# A minibinder against a lipocalin/cytosolic fatty-acid binding domain protein

The surface covered by the binder takes in a hydrophobic helical region, several strand edges and the neighbouring loops of a lipocalin/cytosolic fatty-acid binding domain-containing protein from Diphyllobothriidae. None of these binders has been made or assayed, and all structures and binding effects are predictions.

Target sequence: MDKFIGTWKLENNENFVDYLNRLGAPALVSKFVNRQPVKVYIRQEGDEYIIESVTAAIKITTNFKLDETFEEPIMGESTAKNKSLIRLENGVLHYRQRGKKPREKKEQESNSTWSVDGDRLNVVS

Starting binder, 87 residues: QEPEPLFDDFDVLDYDPDTGTFFVLVEGKYYAVNIRTEEVYRVDENGKRLPGKEPSKTTSDNILQAIIDYLLLKPPGFTMTFKKDDN

Backbone model:
């Protein structure tokens, strides 16, 4: 975890414009390119870790202990929470989110990896 | 000085991919946001339009920015690279 601790500033996101186009929202591209940089703050408080993502408009904070499931809001659902798990394996964080929206029949799962290479943090989903 | 986010409370309650419409709760008020047309309008807690309560252009633009930021921080199918930010 020591390599992850600190302050990080978003440098590159080439796929996000393509993502906006796939959503049918190319008009939002100008708002994306003219916005303030995203910062991510990663810190430790005792045996807990905090990942805080800050933009000009919003802030998202995740508090967790490694290898322990925790609850967090499901994006797009106010009445249910994800069961999430973050594990450190070979210097790579594996972030798994599982949840079921009340109106959906199937549980959804998403996975991302966080890795540090020198002075760069890579988040792959 | 760290910038404060525009919204203290911003929750995405639902997304309809067929229309491109987000249903959001922003500081105690419900909005529908169509990301294809950039239309932002007030709705009730069930998503029904509230006529006569149209948001200002500034509020609408700020909510659209918040949607962009939310989508950027949601990790579906893309890669982000961050650089260490020395103090």
């Amino acid at each position: 975890m020591d390599k992850f601790i600190g302050t990080w500033k978003l440098e590159n996101n080439e796929n996000f414009v393509d993502y906006l186009n796939r959503l049918g929202a190319p008009a939002l591209v100008s708002k994306f390119v003219n916005r303030q940089p995203v910062k991510v703050y990663i810190r430790q408080e005792g045996d807990e870790y905090i990942i805080e993502s800050v933009t000009a408009a919003i802030k998202i904070t995740t508090n967790f202990k490694l290898d322990e499931t925790f609850e967090e809001p499901i994006m797009g659902e106010s009445t249910a929470k994800n069961k999430s798990l973050i594990r450190l394996e070979n210097g790579v964080l594996h972030y798994r989110q599982r949840g079921k929206k009340p109106r959906e029949k199937k549980e959804q799962e998403s996975n991302s990896t966080w890795s540090v290479d020198g002075d760069r943090l890579n988040v792959v989903s | 000085q760290e910038p404060e986010p525009l919204f203290d409370d911003f929750d995405v309650l639902d997304y309809d991919p067929d229309t491109g419409t987000f249903f959001v709760l922003v500081e105690g008020k419900y909005y529908a946001v169509n990301i294809r047309t950039e239309e932002v309008y007030r709705v009730d807690e069930n998503g029904k339009r509230l006529p006569g309560k149209e948001p200002s252009k500034t509020t609408s633009d700020n909510i659209l920015q918040a949607i962009i930021d939310y989508l950027l921080l949601k990790p579906p199918g893309f890669t982000m690279t961050f650089k260490k930010d020395d103090n």

The binder's helix 1 lies against target Phe16, Leu28 and Phe32, its N-terminal loop follows target Ala56 to Ile58, and its strand 5 pairs with target strands on both sides. Every substitution is in the binder. Each variant is built on and compared with the baseline, the best design up to that point.

## Helix 1 and its surroundings

L6I/Q65L/I68L/D69S ranks worse than the starting design. Binder residue 68 trades target Phe16, Leu28, Lys31 and Phe32 for Leu20, Val29 and Val33. Binder Ser69 lacks the aspartate's hydrogen bond to target Thr55, and Ile6 loses a backbone bond to target Ala56. These losses may outweigh the new packing of binder Leu65 on target Ala57.

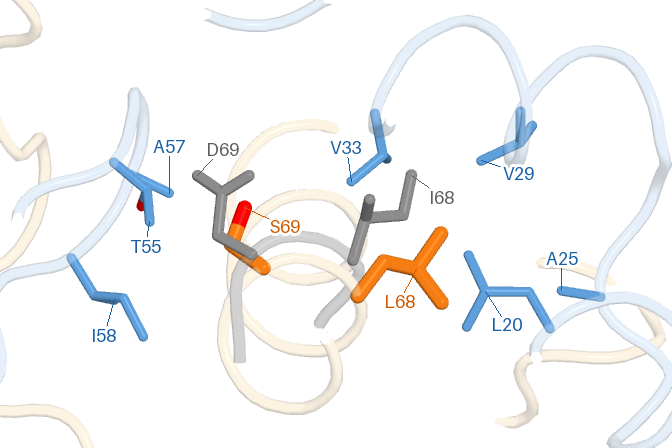
I68L and D69S near target Leu20, Val29, Val33 and Thr55, with old side chains gray, new ones orange and target residues blue. The close-ups each come from a single predicted structure, whose polar contacts are dashed; the text follows the consensus of the predictions, so the two can differ.

I35V/D69L leaves predicted affinity about the same, and the baseline stands. The shorter binder Val35 retains target Ala25 and Leu28 but no longer reaches Leu23. Binder Leu69 cannot hydrogen-bond to target Thr55, though it packs there and on Met75, which may compensate.

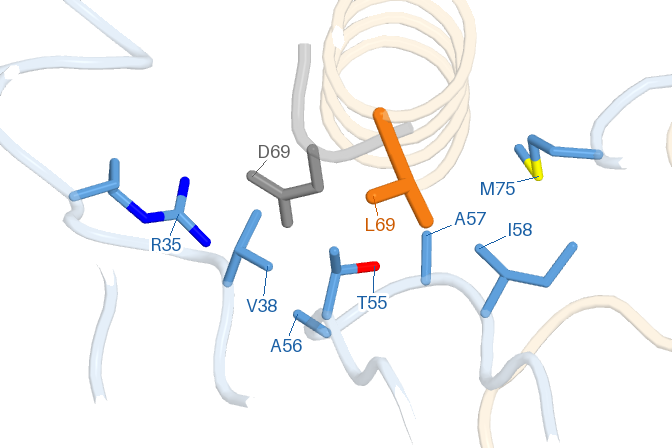
D69L beside target Thr55, Ile58 and Met75.

E2L/V12A/D69I/L72I is inferior by the score. Binder Leu2 adds packing on target Val54, and Ala12 forms a backbone bond with target Gly76. Binder Ile69 makes the same exchange as leucine did, and Ile72 keeps target Phe16 and Phe32. Both are β-branched and may suit the helix poorly, but neither is tested alone.

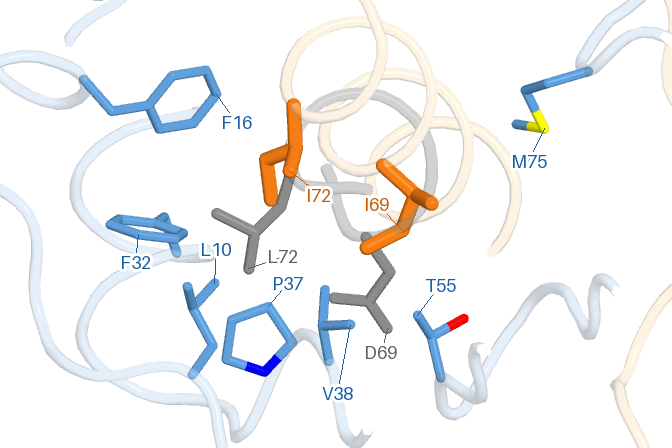
D69I and L72I with target Phe16, Phe32, Thr55 and Met75.

## The N-terminal loop and strand 1

P3I/D14K ranks better and becomes the baseline. Where binder Pro3 only grazed target Val54, isoleucine packs on Pro37, Lys39, Val54 and Thr55. Binder Lys14 gives up the aspartate's salt bridge to target Arg103 and makes little contact. The added hydrophobic burial is the likelier source of the gain, although the substitutions are not separated.

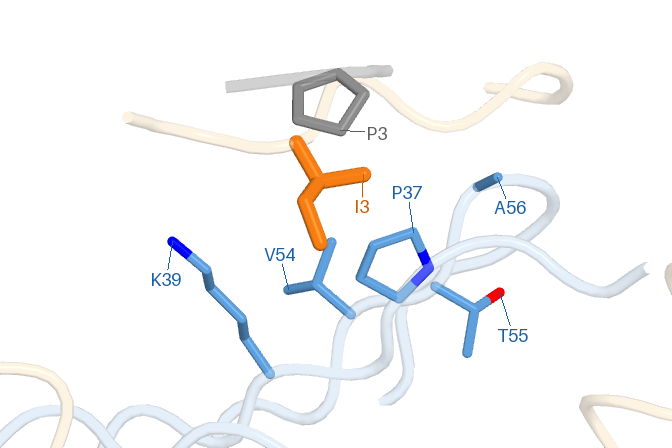
P3I against target Pro37, Lys39, Val54 and Thr55.

With L6K/F10T, predicted affinity is far lower. Binder Leu6 had packed on target Ala57 and made backbone bonds to Ala56 and Ala57, while Phe10 rested on target Ile58. Their polar replacements scarcely reach this loop, and binder strand 1 loses backbone bonds to target Gly76 and Ser78. The two hydrophobic residues probably help seat the segment.

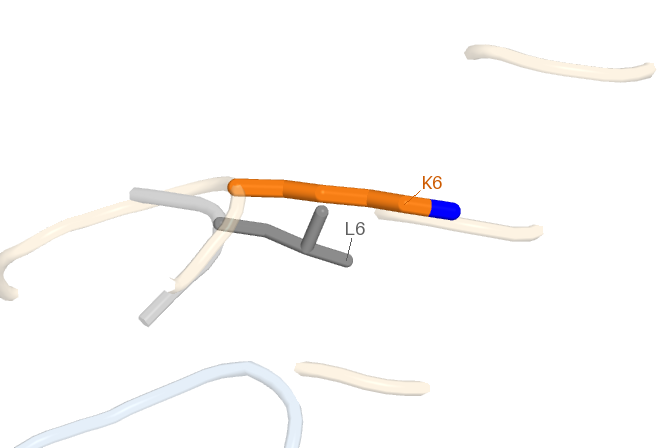
L6K, with the old binder laid onto the new pose and no target residue close enough to draw.

L13K ranks about level with the baseline and is not kept. Binder Lys13 loses the leucine's packing on target Ser78 but preserves the hydrogen bonds made by its backbone, suggesting that the side chain contributes little.

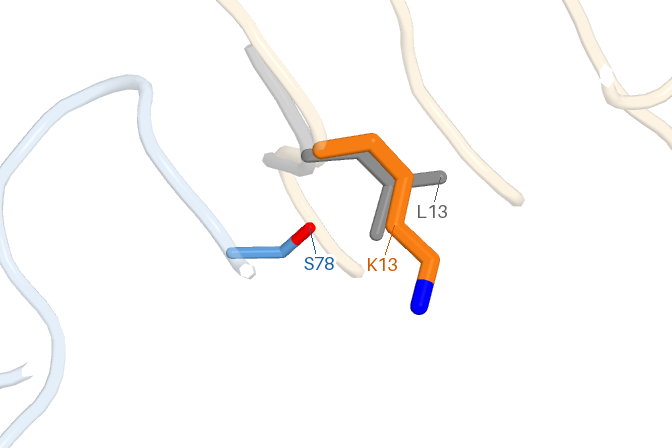
L13K next to target Ser78.

## The end of helix 1 and strand 5

P75A is superior by the score and is carried forward. Binder Pro75 lay at the fringe of target Ser125, whereas alanine packs on target Tyr19 and Met75. Removing the proline ring plausibly lets the loop after helix 1 settle closer. In binder strand 1, Val12 also takes over from Leu13 in bonding to target Ser78.

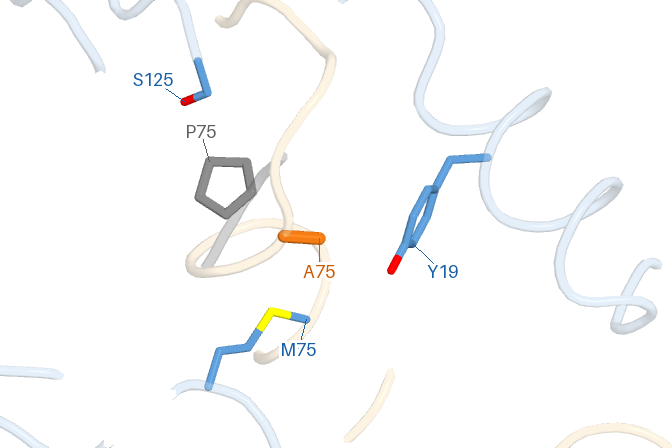
P75A with target Tyr19, Met75 and Ser125.

Q1S/D69Q/T79S/M80N raises predicted affinity again, giving a new baseline. Binder Gln69 keeps the hydrogen bond to target Thr55 and adds one to the Ala57 backbone, for which an amide can be a donor and a carboxylate cannot. Binder Ser79 gains packing on target Val124, while Ser1 and Asn80 retain their predecessors' contacts. No single substitution can be credited.

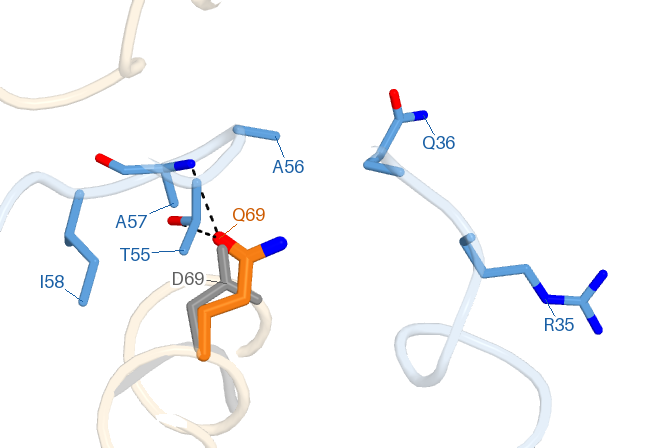
D69Q beside target Thr55, Ala57 and Ile58.

N80D/K83R ranks far worse. Binder Asp80 makes the same contacts as asparagine but places a charge against hydrophobic target Leu10. Binder Arg83 leaves target Glu11 and Asp119 to pack on the like-charged Arg120. Either electrostatic change could be costly.

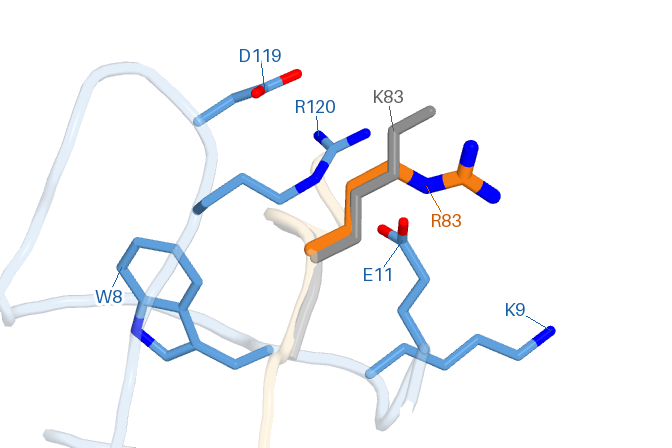
K83R among target Glu11, Asp119 and Arg120.

Q69N makes no appreciable difference to the ranking, so glutamine stays. Binder Asn69 preserves the hydrogen bonds to target Thr55 and the Ala57 backbone and adds another to Gln36. The site appears to accept an amide of either length.

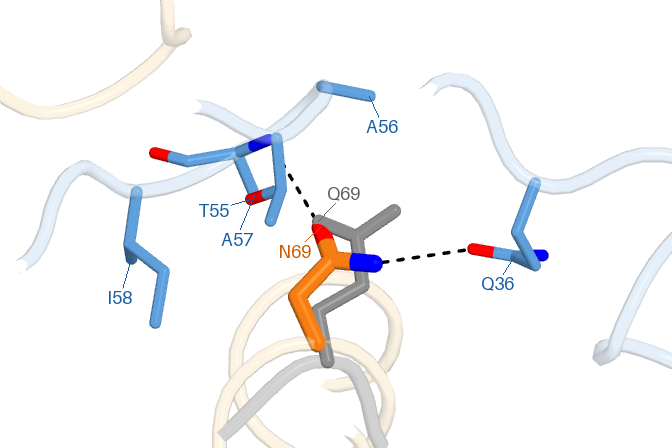
Q69N with target Gln36, Thr55 and Ala57.

L71V/G77N/F78W/T81I is far inferior by the score. Binder Val71 and Trp78 keep their predecessors' partners, including target Phe16 and Tyr19. However, binder Asn77 loses the glycine's backbone pairing with target Ser125, and Ile81 lacks the threonine hydroxyl that bonded to target Asn122. Poorer anchoring of strand 5 is a reasonable explanation.

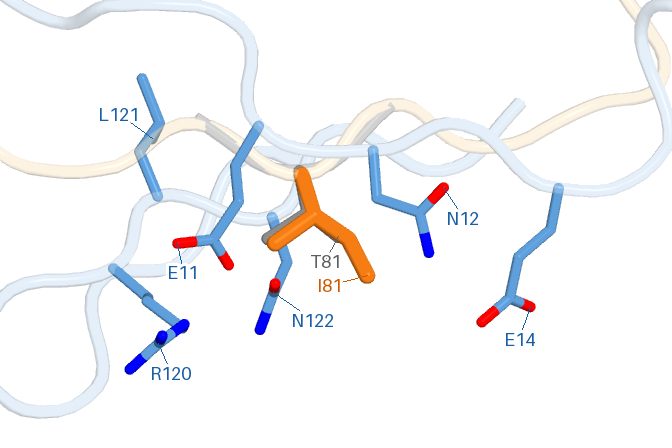
T81I near target Asn12, Arg120 and Asn122.

Predicted affinity is also far lower for L13N/N80Y. Binder Tyr80 keeps target Leu10 and adds packing on Asn13 and Val123. Binder Asn13, in place of a loosely touching leucine, bonds to target Glu77 and Ser78, while binder Val12 loses its hold on target Gly76 and Ser78. The ring may crowd the paired strands, but the contacts do not explain so large a drop.

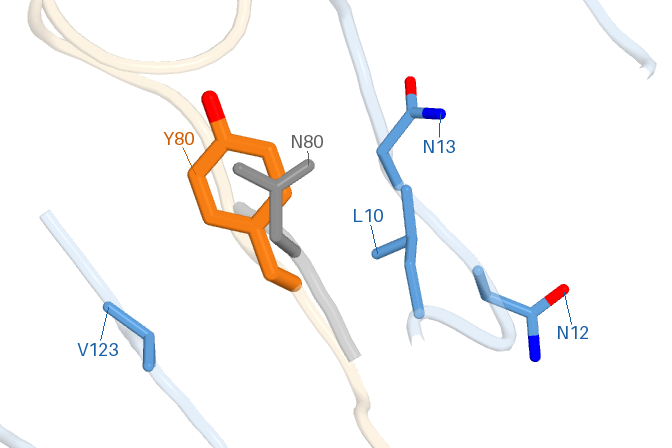
N80Y against target Leu10, Asn13 and Val123.

S79G ranks worse. Binder Gly79 retains the backbone bond to target Glu14 but has no side chain to pack on Val124, and its flexibility may loosen the strand. The binder's N-terminal loop also loses packing on target Val54 and Ile58.

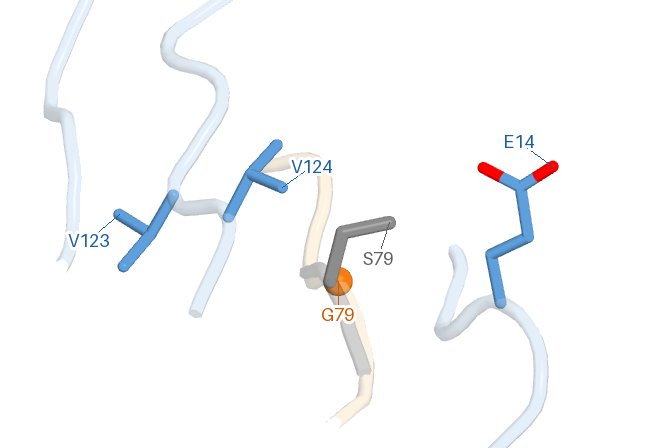
S79G with target Glu14, Val123 and Val124.

## Strand 4 and the flanks of the interface

E38W lowers predicted affinity sharply. Binder Glu38 packed on target Leu28 and formed a salt bridge with Lys31, whereas tryptophan lies on Leu23, Ala25 and Pro26. Binder Val12 again loses its contacts with target Gly76 and Ser78. The bulky ring appears to fit poorly at the edge of the target's helical region.

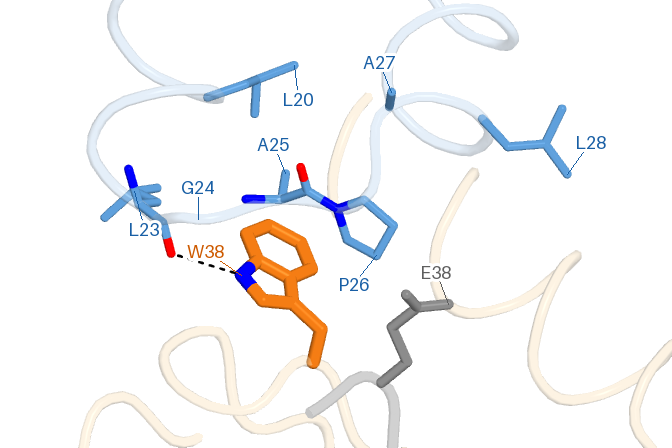
E38W beside target Leu23, Ala25, Pro26 and Leu28.

E4Q/L13Q/L71Q/D85G is inferior by the score. Binder Gly85 keeps its backbone bond to target Thr7 but loses the salt bridge to Lys39 and the packing on Thr7, Trp8 and Lys9. Binder Gln71 hydrogen-bonds to target Tyr19, yet brings a polar group against Phe16. Either could offset the new bonds from binder Gln13 to target Ser78, while binder Gln4 remains peripheral.

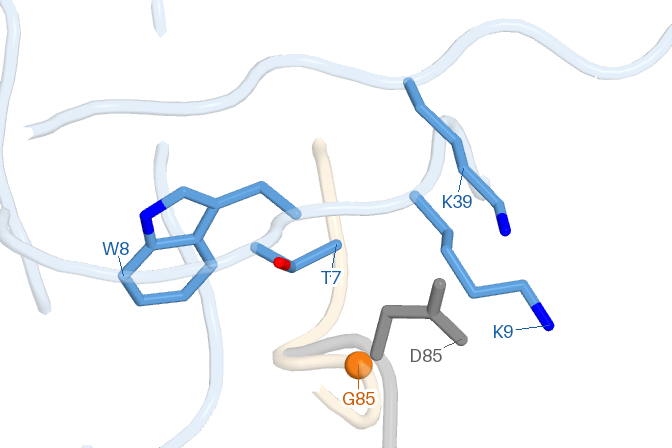
D85G near target Thr7, Trp8, Lys9 and Lys39.

F10Y/D61S/P76A/K83R ranks below the baseline. Binder Tyr10 still packs on target Ile58, Ser61 loses a marginal contact with target Phe32, and Ala76 gains packing on target Ser125. Binder Arg83 keeps target Glu11 and this time avoids Arg120, but again leaves Asp119. That loss may contribute, as may the detachment of binder Val12 from target Ser78.

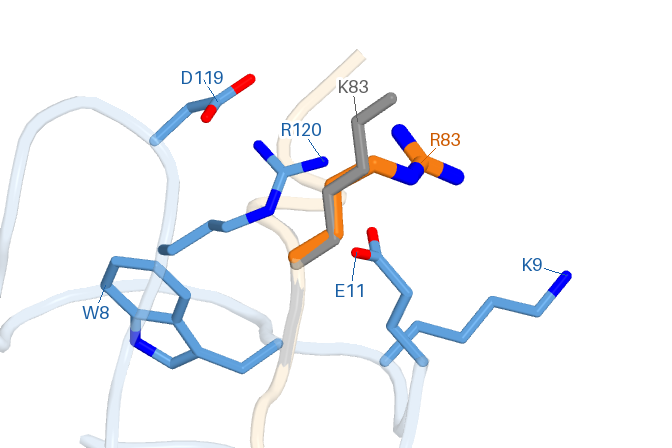
K83R with target Lys9, Glu11, Asp119 and Arg120.

For I3F, predicted affinity is lower. Binder Phe3 keeps target Pro37, Lys39 and Val54 but loses Val38 and Thr55, and binder Leu64 and Gln65 come off target Phe32. A flat ring seems to fill the site less well than a branched aliphatic chain.

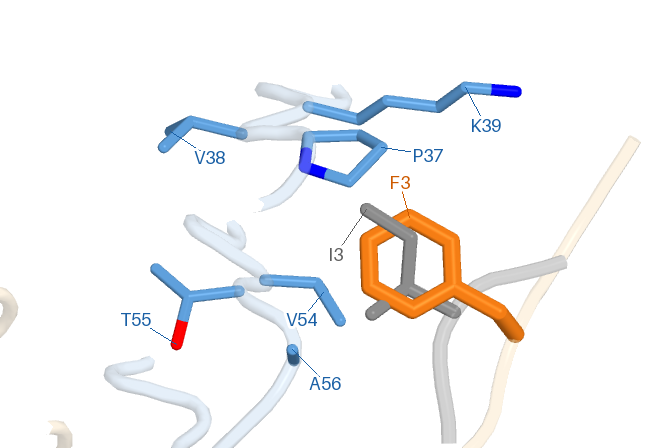
I3F among target Pro37, Val38, Lys39, Val54 and Thr55.

P17L/F82Y ranks worse. Binder Leu17 packs on target Leu23, which proline only brushed, but nearby binder Tyr15 loses its backbone bond to target Gly76. Binder Tyr82 retains all the phenylalanine's partners while bringing a hydroxyl among target Trp8, Leu10, Val40, Leu121 and Val123. Burying that polar group may carry a penalty.

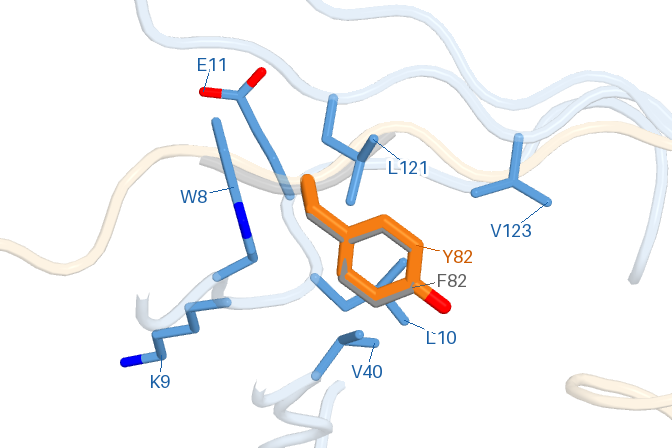
F82Y surrounded by target Trp8, Leu10, Val40, Leu121 and Val123.

I3L/E38M is about equal by the score and is not adopted. Binder Leu3 reproduces the isoleucine's contacts. Binder Met38 exchanges the salt bridge with target Lys31 for wider packing on Pro26, Leu28, Val29 and Phe32, while binder Ile35 loses target Leu23, Ala25 and Leu28. The salt bridge thus seems replaceable, and its loss alone may not account for the tryptophan result.

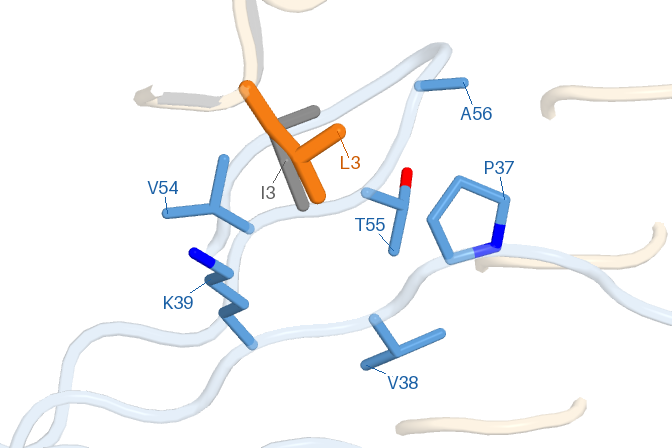
I3L against target Pro37, Val38, Lys39, Val54 and Thr55.

## The assembled interface

The best design carries Q1S/P3I/D14K/D69Q/P75A/T79S/M80N. It ranks far better than the starting design, and its interface is predicted with confidence.

Final binder: SEIEPLFDDFDVLKYDPDTGTFFVLVEGKYYAVNIRTEEVYRVDENGKRLPGKEPSKTTSDNILQAIIQYLLLKAPGFSNTFKKDDN

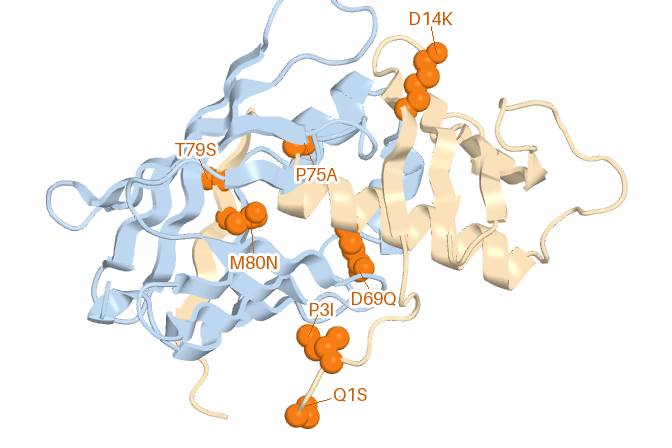
The final complex, with the target pale blue, the binder pale orange and side chains that differ from the start as orange spheres.

The predictions favor a binder that pairs its backbone with the target's strands and fills the adjoining hydrophobic sites closely. Several of these preferences rest on combined substitutions and remain inferences.

In the binder's N-terminal segment, position 3 suits isoleucine or leucine against target Pro37 and Val54, with Leu6 and Phe10 covering target Ala57 and Ile58. Binder Ile68, Leu71 and Leu72 supply aliphatic packing around target Phe16. An amide at binder position 69 can bond to target Thr55 and Ala57, although leucine appears tolerated, and alanine is preferred to proline at 75. Glutamate or methionine serves at binder position 38.

Along binder strand 5, the favored pattern is glycine at 77, a small side chain at 79, a compact neutral one at 80, threonine at 81 toward target Asn122, and phenylalanine at 82 in the hydrophobic pocket. Binder Lys83 and Asp85 lie by target Asp119 and Lys39, respectively.

The predictions disfavor large rings at binder positions 3 and 38 and glycine at 79. Less certainly, they argue against lysine at 6 with threonine at 10, aspartate or tyrosine at 80, tyrosine at 82 and arginine at 83.